The target is a LexA family protein from an unclassified Streptomyces, possibly just one domain of it. The site is a largely nonpolar surface formed by two helices, with a short strand alongside.

Target sequence: MGCVIRLTARRLQILETITAHVAAHGVGPSIRELGGAVGLTSSSSVAHQLTQLERGGCLVRTGRAWSTAELTATAVRRLAASR

Starting nanobody (VHH): QVQLQESGGGLVQAGGSLRLSCAASGNVSSIFVMGWYRQAPGKERELVASITSGGITIYADSVKGRFTISRDNAKNTVYLQMNSLKPEDTAVYYCAATTPEIIARLYGRKSPFGYWGQGTQVTVSS

The two are predicted to dock like this:
């Protein structure tokens, strides 16, 4: 599955924030950093969204931490097209 | 493919302001993130600020509140407004740009930018 799930405004904001953080720092944001950037104060809400994006084929992780998440090629294309 | 041209560098007194510009030309429709890096003598090149095409910005802690990055998508140009300049801001400032494909291939690297300008000197005297 190549990131064919619905990308709500919140999901697009999450994906763009991950992309910005990777471009700036070479790694993705932590759950805390991401929650701060997208206005979610609950770590479980952030983790839920990330899990749905991963299950939907929009993110893959290279390790266990969410800071190792990378957008899939399809997710990057959908994000770029949405602007 | 993509060429980046910086302008706006120069000499300024401490407390002063400068505005850097970076115009992108060539295959600009593929550019997703643009930003500014700087390198002072004897130091590694470091991020100053970056901005996505959707307007998400990231700043180095040392410049937050003093520098503002902005982007004019119609002109494919990014700006860095530098206020309250300090001597430690003295460096060569480089414009950088990247695409989704380059980010995906350079994932995990320190700065996944595929296009770089030649740099512009900013000197802040006390």
């Amino acid at each position: 599955m190549g990131c064919v799930i619905r990308l709500t405004a919140r999901r697009l904001q999450i994906l763009e924030t991950i992309t910005a953080h990777v471009a700036a720092h070479g790694v993705g944001p932590s759950i805390r950093e991401l929650g701060g950037a997208v206005g979610l104060t609950s770590s479980s809400s952030v983790a839920h969204q990330l899990t749905q994006l991963e299950r939907g084929g929009c993110l893959v992780r290279t390790g266990r931490a969410w800071s190792t998440a990378e957008l899939t090629a399809t997710a990057v294309r959908r994000l770029a097209a949405s602007r | 493919q993509v060429q980046l041209q910086e302008s706006g560098g120069g000499l300024v007194q401490a407390g002063g302001s400068l505005r850097l510009s970076c115009a992108a030309s060539g295959n600009v429709s593929s550019i997703f993130v643009m930003g500014w890096y700087r390198q002072a003598p004897g130091k590694e090149r470091e991020l100053v600020a970056s901005i996505t095409s959707g307007g998400i910005t990231i700043y180095a802690d040392s410049v937050k509140g003093r520098f503002t990055i902005s982007r004019d998508n119609a002109k494919n140009t990014v700006y860095l407004q530098m206020n309250s300049l300090k001597p430690e801001d003295t460096a060569v400032y480089y414009c950088a740009a990247t695409t989704p494909e380059i980010i995906a291939r350079l994932y995990g690297r320190k700065s996944p930018f595929g296009y770089w300008g030649q740099g512009t000197q900013v000197t802040v005297s006390s």

Numbering is sequential along each chain, with no antibody scheme. Every structure, gain, loss or tie described here is computed, not measured.

At the start, the binder's CDR2 lies along the target helix carrying Glu16 and Ala20, CDR1 spans both helices, and CDR3 reaches Val22, Ala23, Glu70, Val76 and Ala80. Each step edits the binder and is compared with the reference, the best design so far.

## Step 1: positions 32 and 54

Changing Phe32 to His and Gly54 to Gln makes predicted affinity much lower. Phe32 had rested on target Glu16, Thr19, Leu79 and Ala80, while Gly54's backbone hydrogen-bonded to Glu16. No reliable pose emerges, so any explanation is a guess.

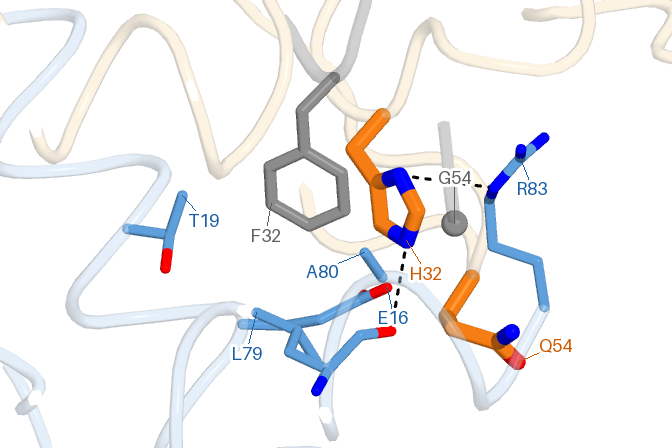
Phe32 to His and Gly54 to Gln near target Glu16, Thr19 and Leu79, with old side chains gray, new ones orange and target residues blue. In every panel, a dashed line is a polar contact in that particular model; the text counts only contacts that most of the models share.

## Step 2: positions 100 and 104

With Pro100 to Leu and Ala104 to Arg, the design ranks much higher and becomes the reference. Leu100 keeps proline's contacts with target Val76 and Ala80 and adds Thr19 and Leu79. Arg104 lies against Thr72, Ala73 and Val76, where alanine made no lasting contact, and binder Ile103 now meets Val22 and Ala23. Together, the longer side chains probably bury more nonpolar surface.

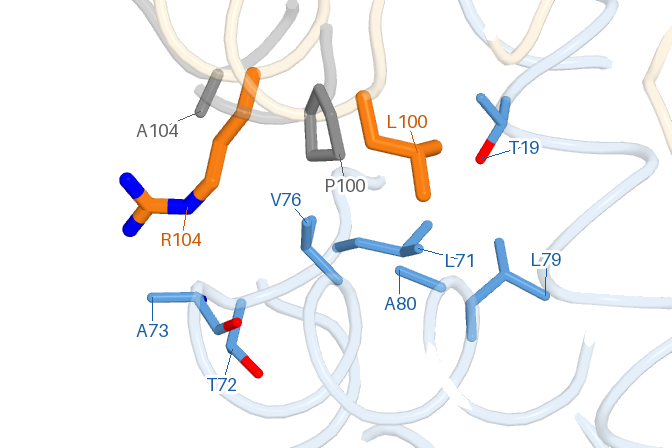
Pro100 to Leu and Ala104 to Arg beside target Thr19, Ala73, Val76 and Leu79.

## Step 3: positions 52 and 107

Thr52 to Tyr plus Tyr107 to Trp is far inferior by the score. Tyr52 gives up threonine's hydrogen bond to target Glu16 for one to Ala20's backbone. Trp107 adds Ile18, Thr19 and Leu71 to tyrosine's contacts, but binder Leu100 loses Thr19 and Val33 loses Ala23. The bigger rings may disturb the surrounding fit.

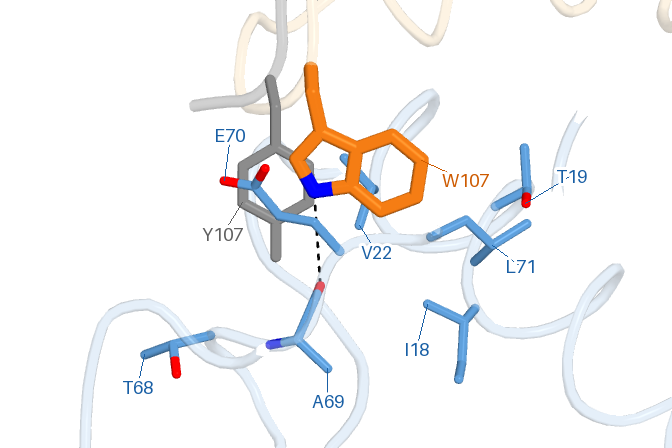
Tyr107 to Trp among target Ile18, Thr19, Val22, Glu70 and Leu71.

## Step 4: positions 33 and 53

After Val33 to Ile and Ser53 to Arg, predicted affinity is higher, and both edits carry forward. Ser53 only grazed the target, whereas Arg53 lies against Arg83 and hydrogen-bonds to the backbone of Leu79 and Ala80. Ile33 trades packing on Ala23 for light contact with Thr19, Ala20 and Ala23. Carbonyls at a helix end are good partners for arginine, which may explain the pair's gain.

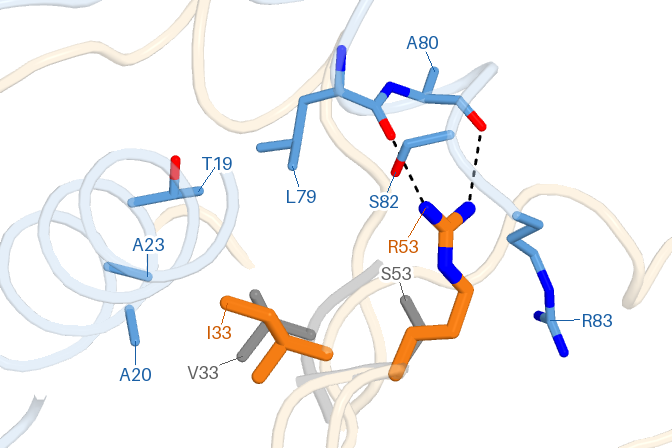
Ser53 to Arg and Val33 to Ile with target Thr19, Ala23, Leu79, Ala80 and Arg83.

## Step 5: positions 32 and 108

Phe32 to Tyr with Gly108 to Asp ranks far lower. Tyr32 gains a hydrogen bond to target Glu16 but leaves Thr19, and binder Leu100 loses both Thr19 and Leu79. Asp108 drops glycine's faint contact with Gly26. The new bond apparently cannot offset the weakened packing between the helices.

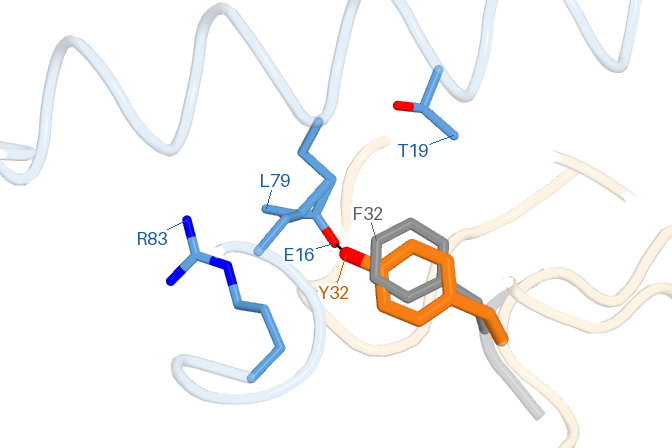
Phe32 to Tyr near target Glu16, Thr19, Leu79 and Arg83.

## Step 6: positions 107 and 108

Tyr107 to Pro and Gly108 to Leu give a lower predicted affinity. Tyrosine had packed against target Val22 and Glu70 and hydrogen-bonded to Ala69's backbone. Proline does neither, and Leu108 merely brushes Val22 and Gly26, which seems too little to compensate.

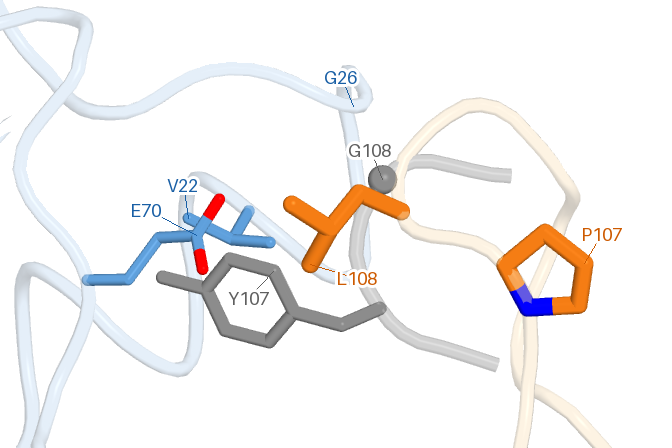
Tyr107 to Pro and Gly108 to Leu near target Val22, Gly26 and Glu70, with the old binder overlaid on the new pose.

## Step 7: positions 32 and 104

The variant with Phe32 to Met and Arg104 to Val is inferior by the score. Met32 touches target Leu79 and Ala80 but gives up Glu16 and Thr19, and the shorter Val104 keeps Val76 without Ala73. Binder Leu100 again loses Thr19 and Leu79. Nonpolar character alone seems insufficient without the right shape and reach.

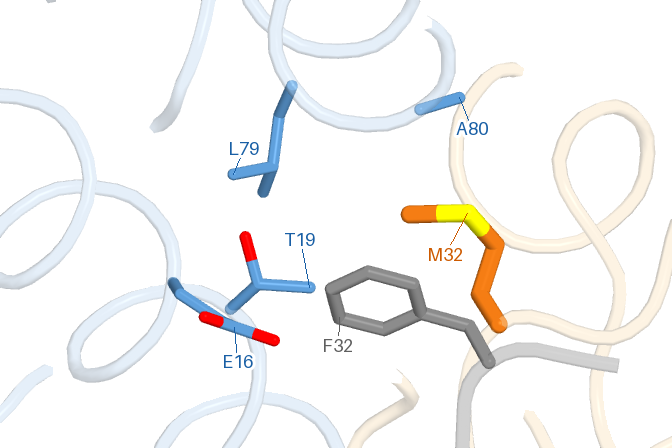
Phe32 to Met with target Glu16, Thr19, Leu79 and Ala80.

## Step 8: positions 53 and 56

Predicted affinity is much lower with Arg53 to Ser and Ile56 to Asn. Ser53 hydrogen-bonds to target Arg83, but the bonds to the Leu79 and Ala80 backbone disappear. Asn56 replaces packing on Glu16 and Thr17 with a hydrogen bond to Thr17, and binder Gly54 loses its bond to Glu16. CDR2 probably sits less snugly.

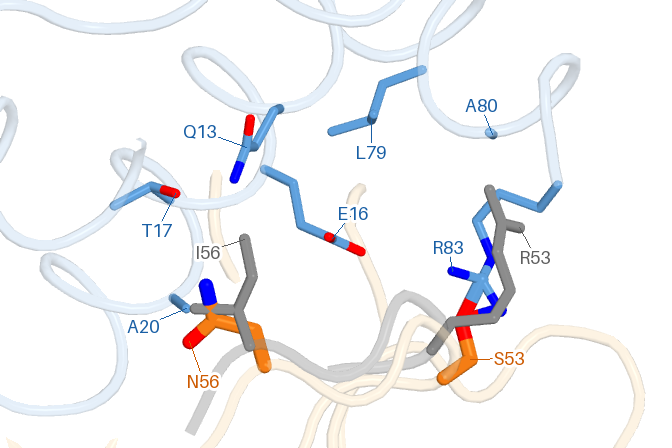
Ile56 to Asn and Arg53 to Ser with target Glu16, Thr17, Leu79, Ala80 and Arg83.

## Step 9: positions 52 and 55

Combining Thr52 to Tyr with Gly55 to Ser ranks much lower. Thr52 had hydrogen-bonded to target Glu16 and packed on Ala20, while Gly55 hardly met Glu16. The new pose is too uncertain to interpret, though both Tyr52 variants have now fared poorly.

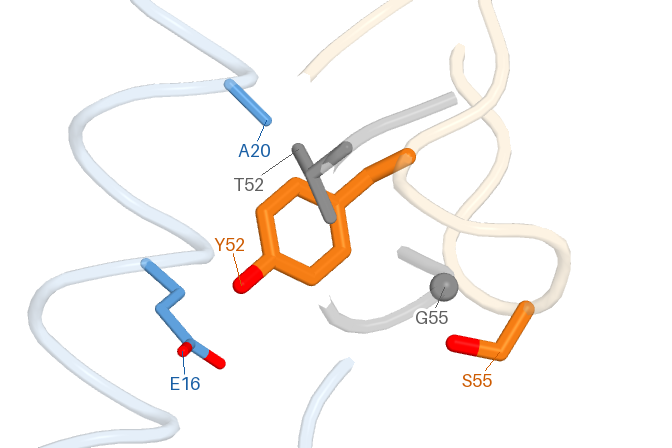
Thr52 to Tyr and Gly55 to Ser beside target Glu16 and Ala20.

## Step 10: positions 107 and 113

By the score, Tyr107 to Ser with Phe113 to Pro is far inferior. Ser107 only skims target Leu71, giving up Val22, Glu70 and the Ala69 bond, and Pro113 loses a light touch on Ala23. Binder Lys110 and Ser111 gain contacts, but Leu47, Thr52 and Leu100 each lose one, suggesting a disturbance beyond CDR3.

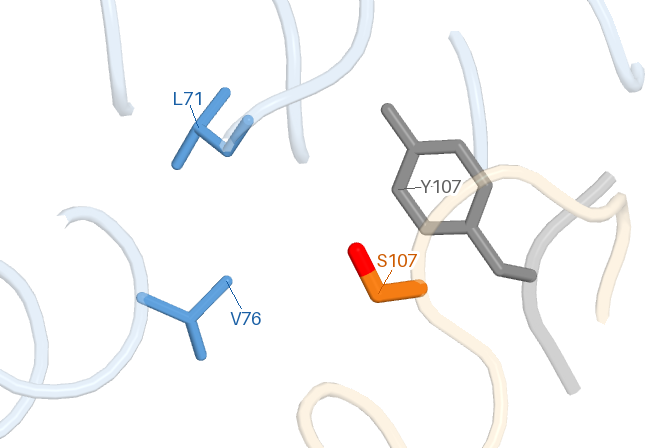
Tyr107 to Ser near target Leu71 and Val76, with the old binder overlaid on the new pose.

## Step 11: positions 107 and 113

Tyr107 to Asn and Phe113 to Asp leave the design ranking lower. Neither polar replacement holds a contact with the target, and binder Pro112 loses Ala23. Removing two aromatic rings plausibly costs packing, although the contacts do not explain why the drop is smaller than in step 10.

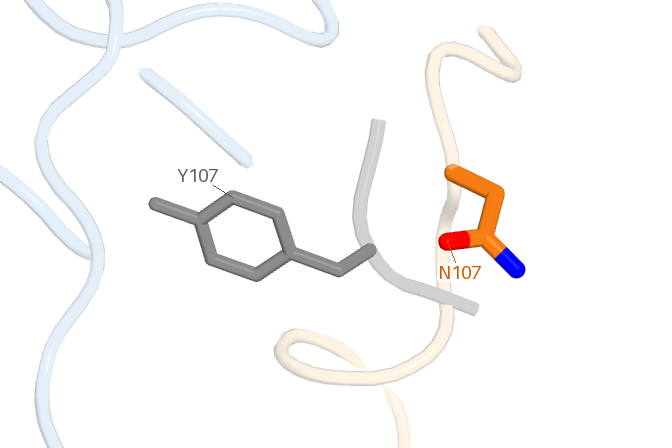
Tyr107 to Asn, with the old binder overlaid on the new pose and no target residue close enough to draw.

## Step 12: positions 52 and 54

For Thr52 to His with Gly54 to Val, predicted affinity is far lower. Both original residues hydrogen-bonded to target Glu16, and the variant has no dependable pose. Crowding in this turn is possible, but cannot be confirmed.

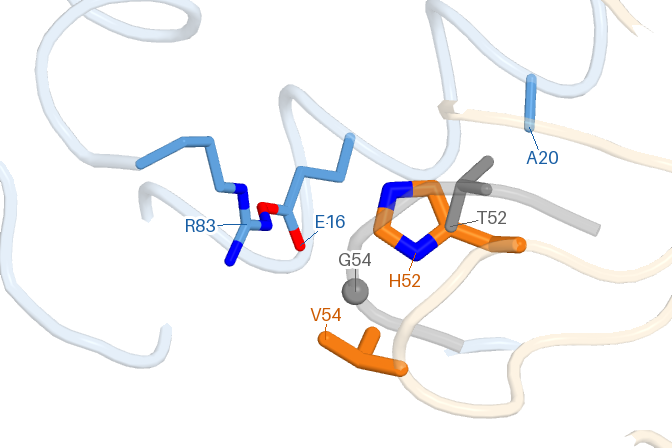
Thr52 to His and Gly54 to Val near target Glu16, Ala20 and Arg83.

## Step 13: positions 54 and 108

Gly54 to Lys together with Gly108 to Ser ranks far lower. Lys54 keeps the backbone bond to target Glu16 and adds packing on Glu16 and Arg83, while Ser108 makes no stable contact. Elsewhere, binder Thr52 loses Ala20, Leu100 loses Thr19 and Ile103 loses Ala23. The loops may need glycine's small size or backbone freedom to settle against the helix.

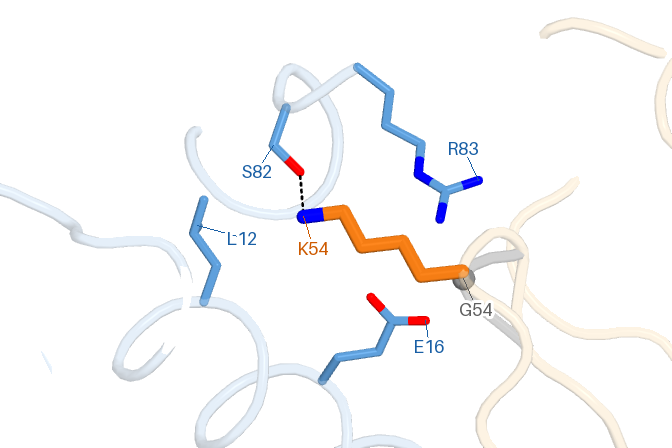
Gly54 to Lys beside target Glu16 and Arg83.

## Step 14: positions 106 and 112

Leu106 to Arg with Pro112 to Tyr is superior by the score and becomes the reference. Proline touched only target Ala23, whereas Tyr112 covers Val22, Ala23 and Gly26. Arg106 just reaches Glu70, where leucine had no steady contact. Binder Ile103 regains Val22 as Tyr107 loses it, and Phe113 settles on Ala23. Broader coverage of this helix end is a likely contributor.

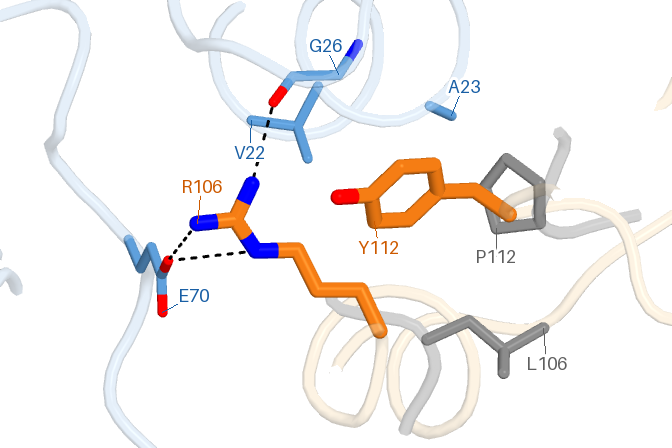
Pro112 to Tyr and Leu106 to Arg with target Val22, Ala23, Gly26 and Glu70.

## Step 15: positions 58 and 100

Ile58 to Leu and Leu100 to Phe make predicted affinity much lower. Leu58 keeps target Ala20 and His21 but loses Ala24, and Phe100 retains Leu79 and Ala80 without Thr19 or Val76. The pose shifts, bringing binder Arg53 close to the like-charged Arg83. Both edits stay hydrophobic, so shape is the likely problem.

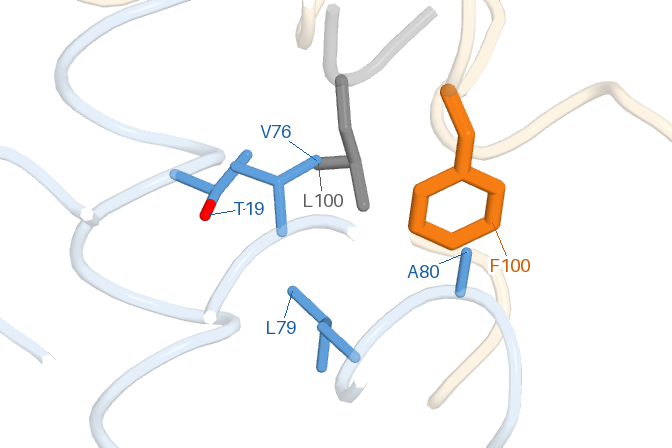
Leu100 to Phe with target Thr19, Val76, Leu79 and Ala80.

## Step 16: positions 52 and 112

With Thr52 to Glu and Tyr112 to Met, the design ranks much lower. Glu52 replaces the hydrogen bond to target Glu16 with a probably repulsive pairing of negative charges, and Met112 no longer reaches Gly26. Binder Arg53 forms a salt bridge with Glu16 but leaves Arg83, and Phe32 loses Leu79 and Arg83.

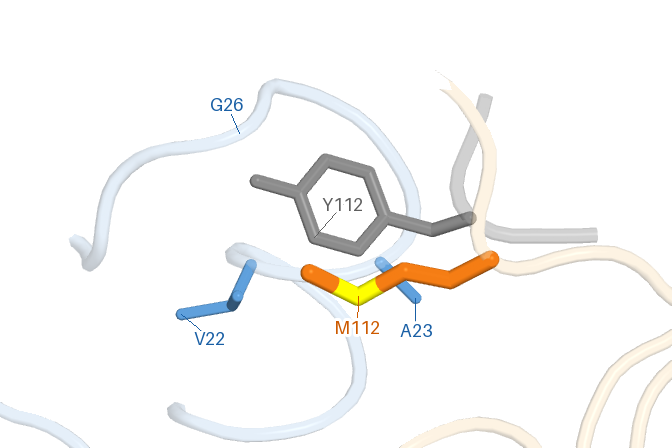
Tyr112 to Met beside target Val22, Ala23 and Gly26.

## What the target wants

The best design comes from step 14 and carries Ile33, Arg53, Leu100, Arg104, Arg106 and Tyr112. It ranks far higher than the start, with a confidently modelled interface.

Final sequence: QVQLQESGGGLVQAGGSLRLSCAASGNVSSIFIMGWYRQAPGKERELVASITRGGITIYADSVKGRFTISRDNAKNTVYLQMNSLKPEDTAVYYCAATTLEIIRRRYGRKSYFGYWGQGTQVTVSS

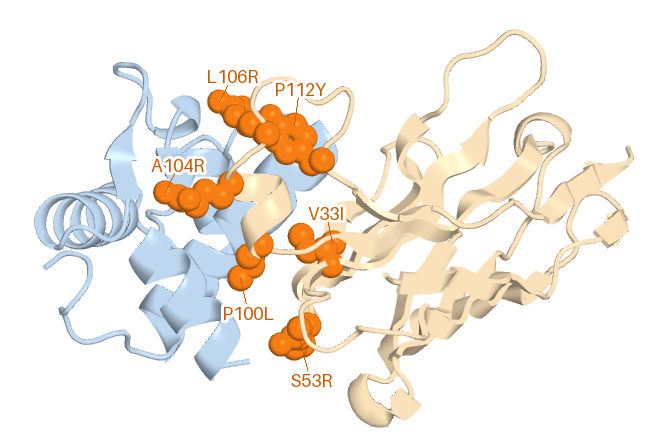
The final complex, with the target pale blue, the binder pale orange and side chains that differ from the start as orange spheres.

Because edits came in pairs, preferences at single positions are inferences. Across the two helices, the predictions favor well-fitted nonpolar side chains: binder Leu100 on target Thr19, Val76, Leu79 and Ala80, with Phe32 and Ile33 nearby. Long arginines suit the edges, at 104 over target Ala73 and Val76 and at 53 near the chain's end.

Around target Glu16, they favor a compact hydrogen-bonding Thr52 and Gly54, with Ile56 and Ile58 lying along the helix. Target Val22, Ala23 and Gly26 suit the broad ring of binder Tyr112, supported by Ile103 and Phe113. Tyr107 is worth keeping, since every variant replacing it ranks lower, though it is not a main contact in the final model.

The predictions argue against bulk or negative charge at 52, any of the tested side chains at 54, and new contacts that come at the cost of packing between the helices.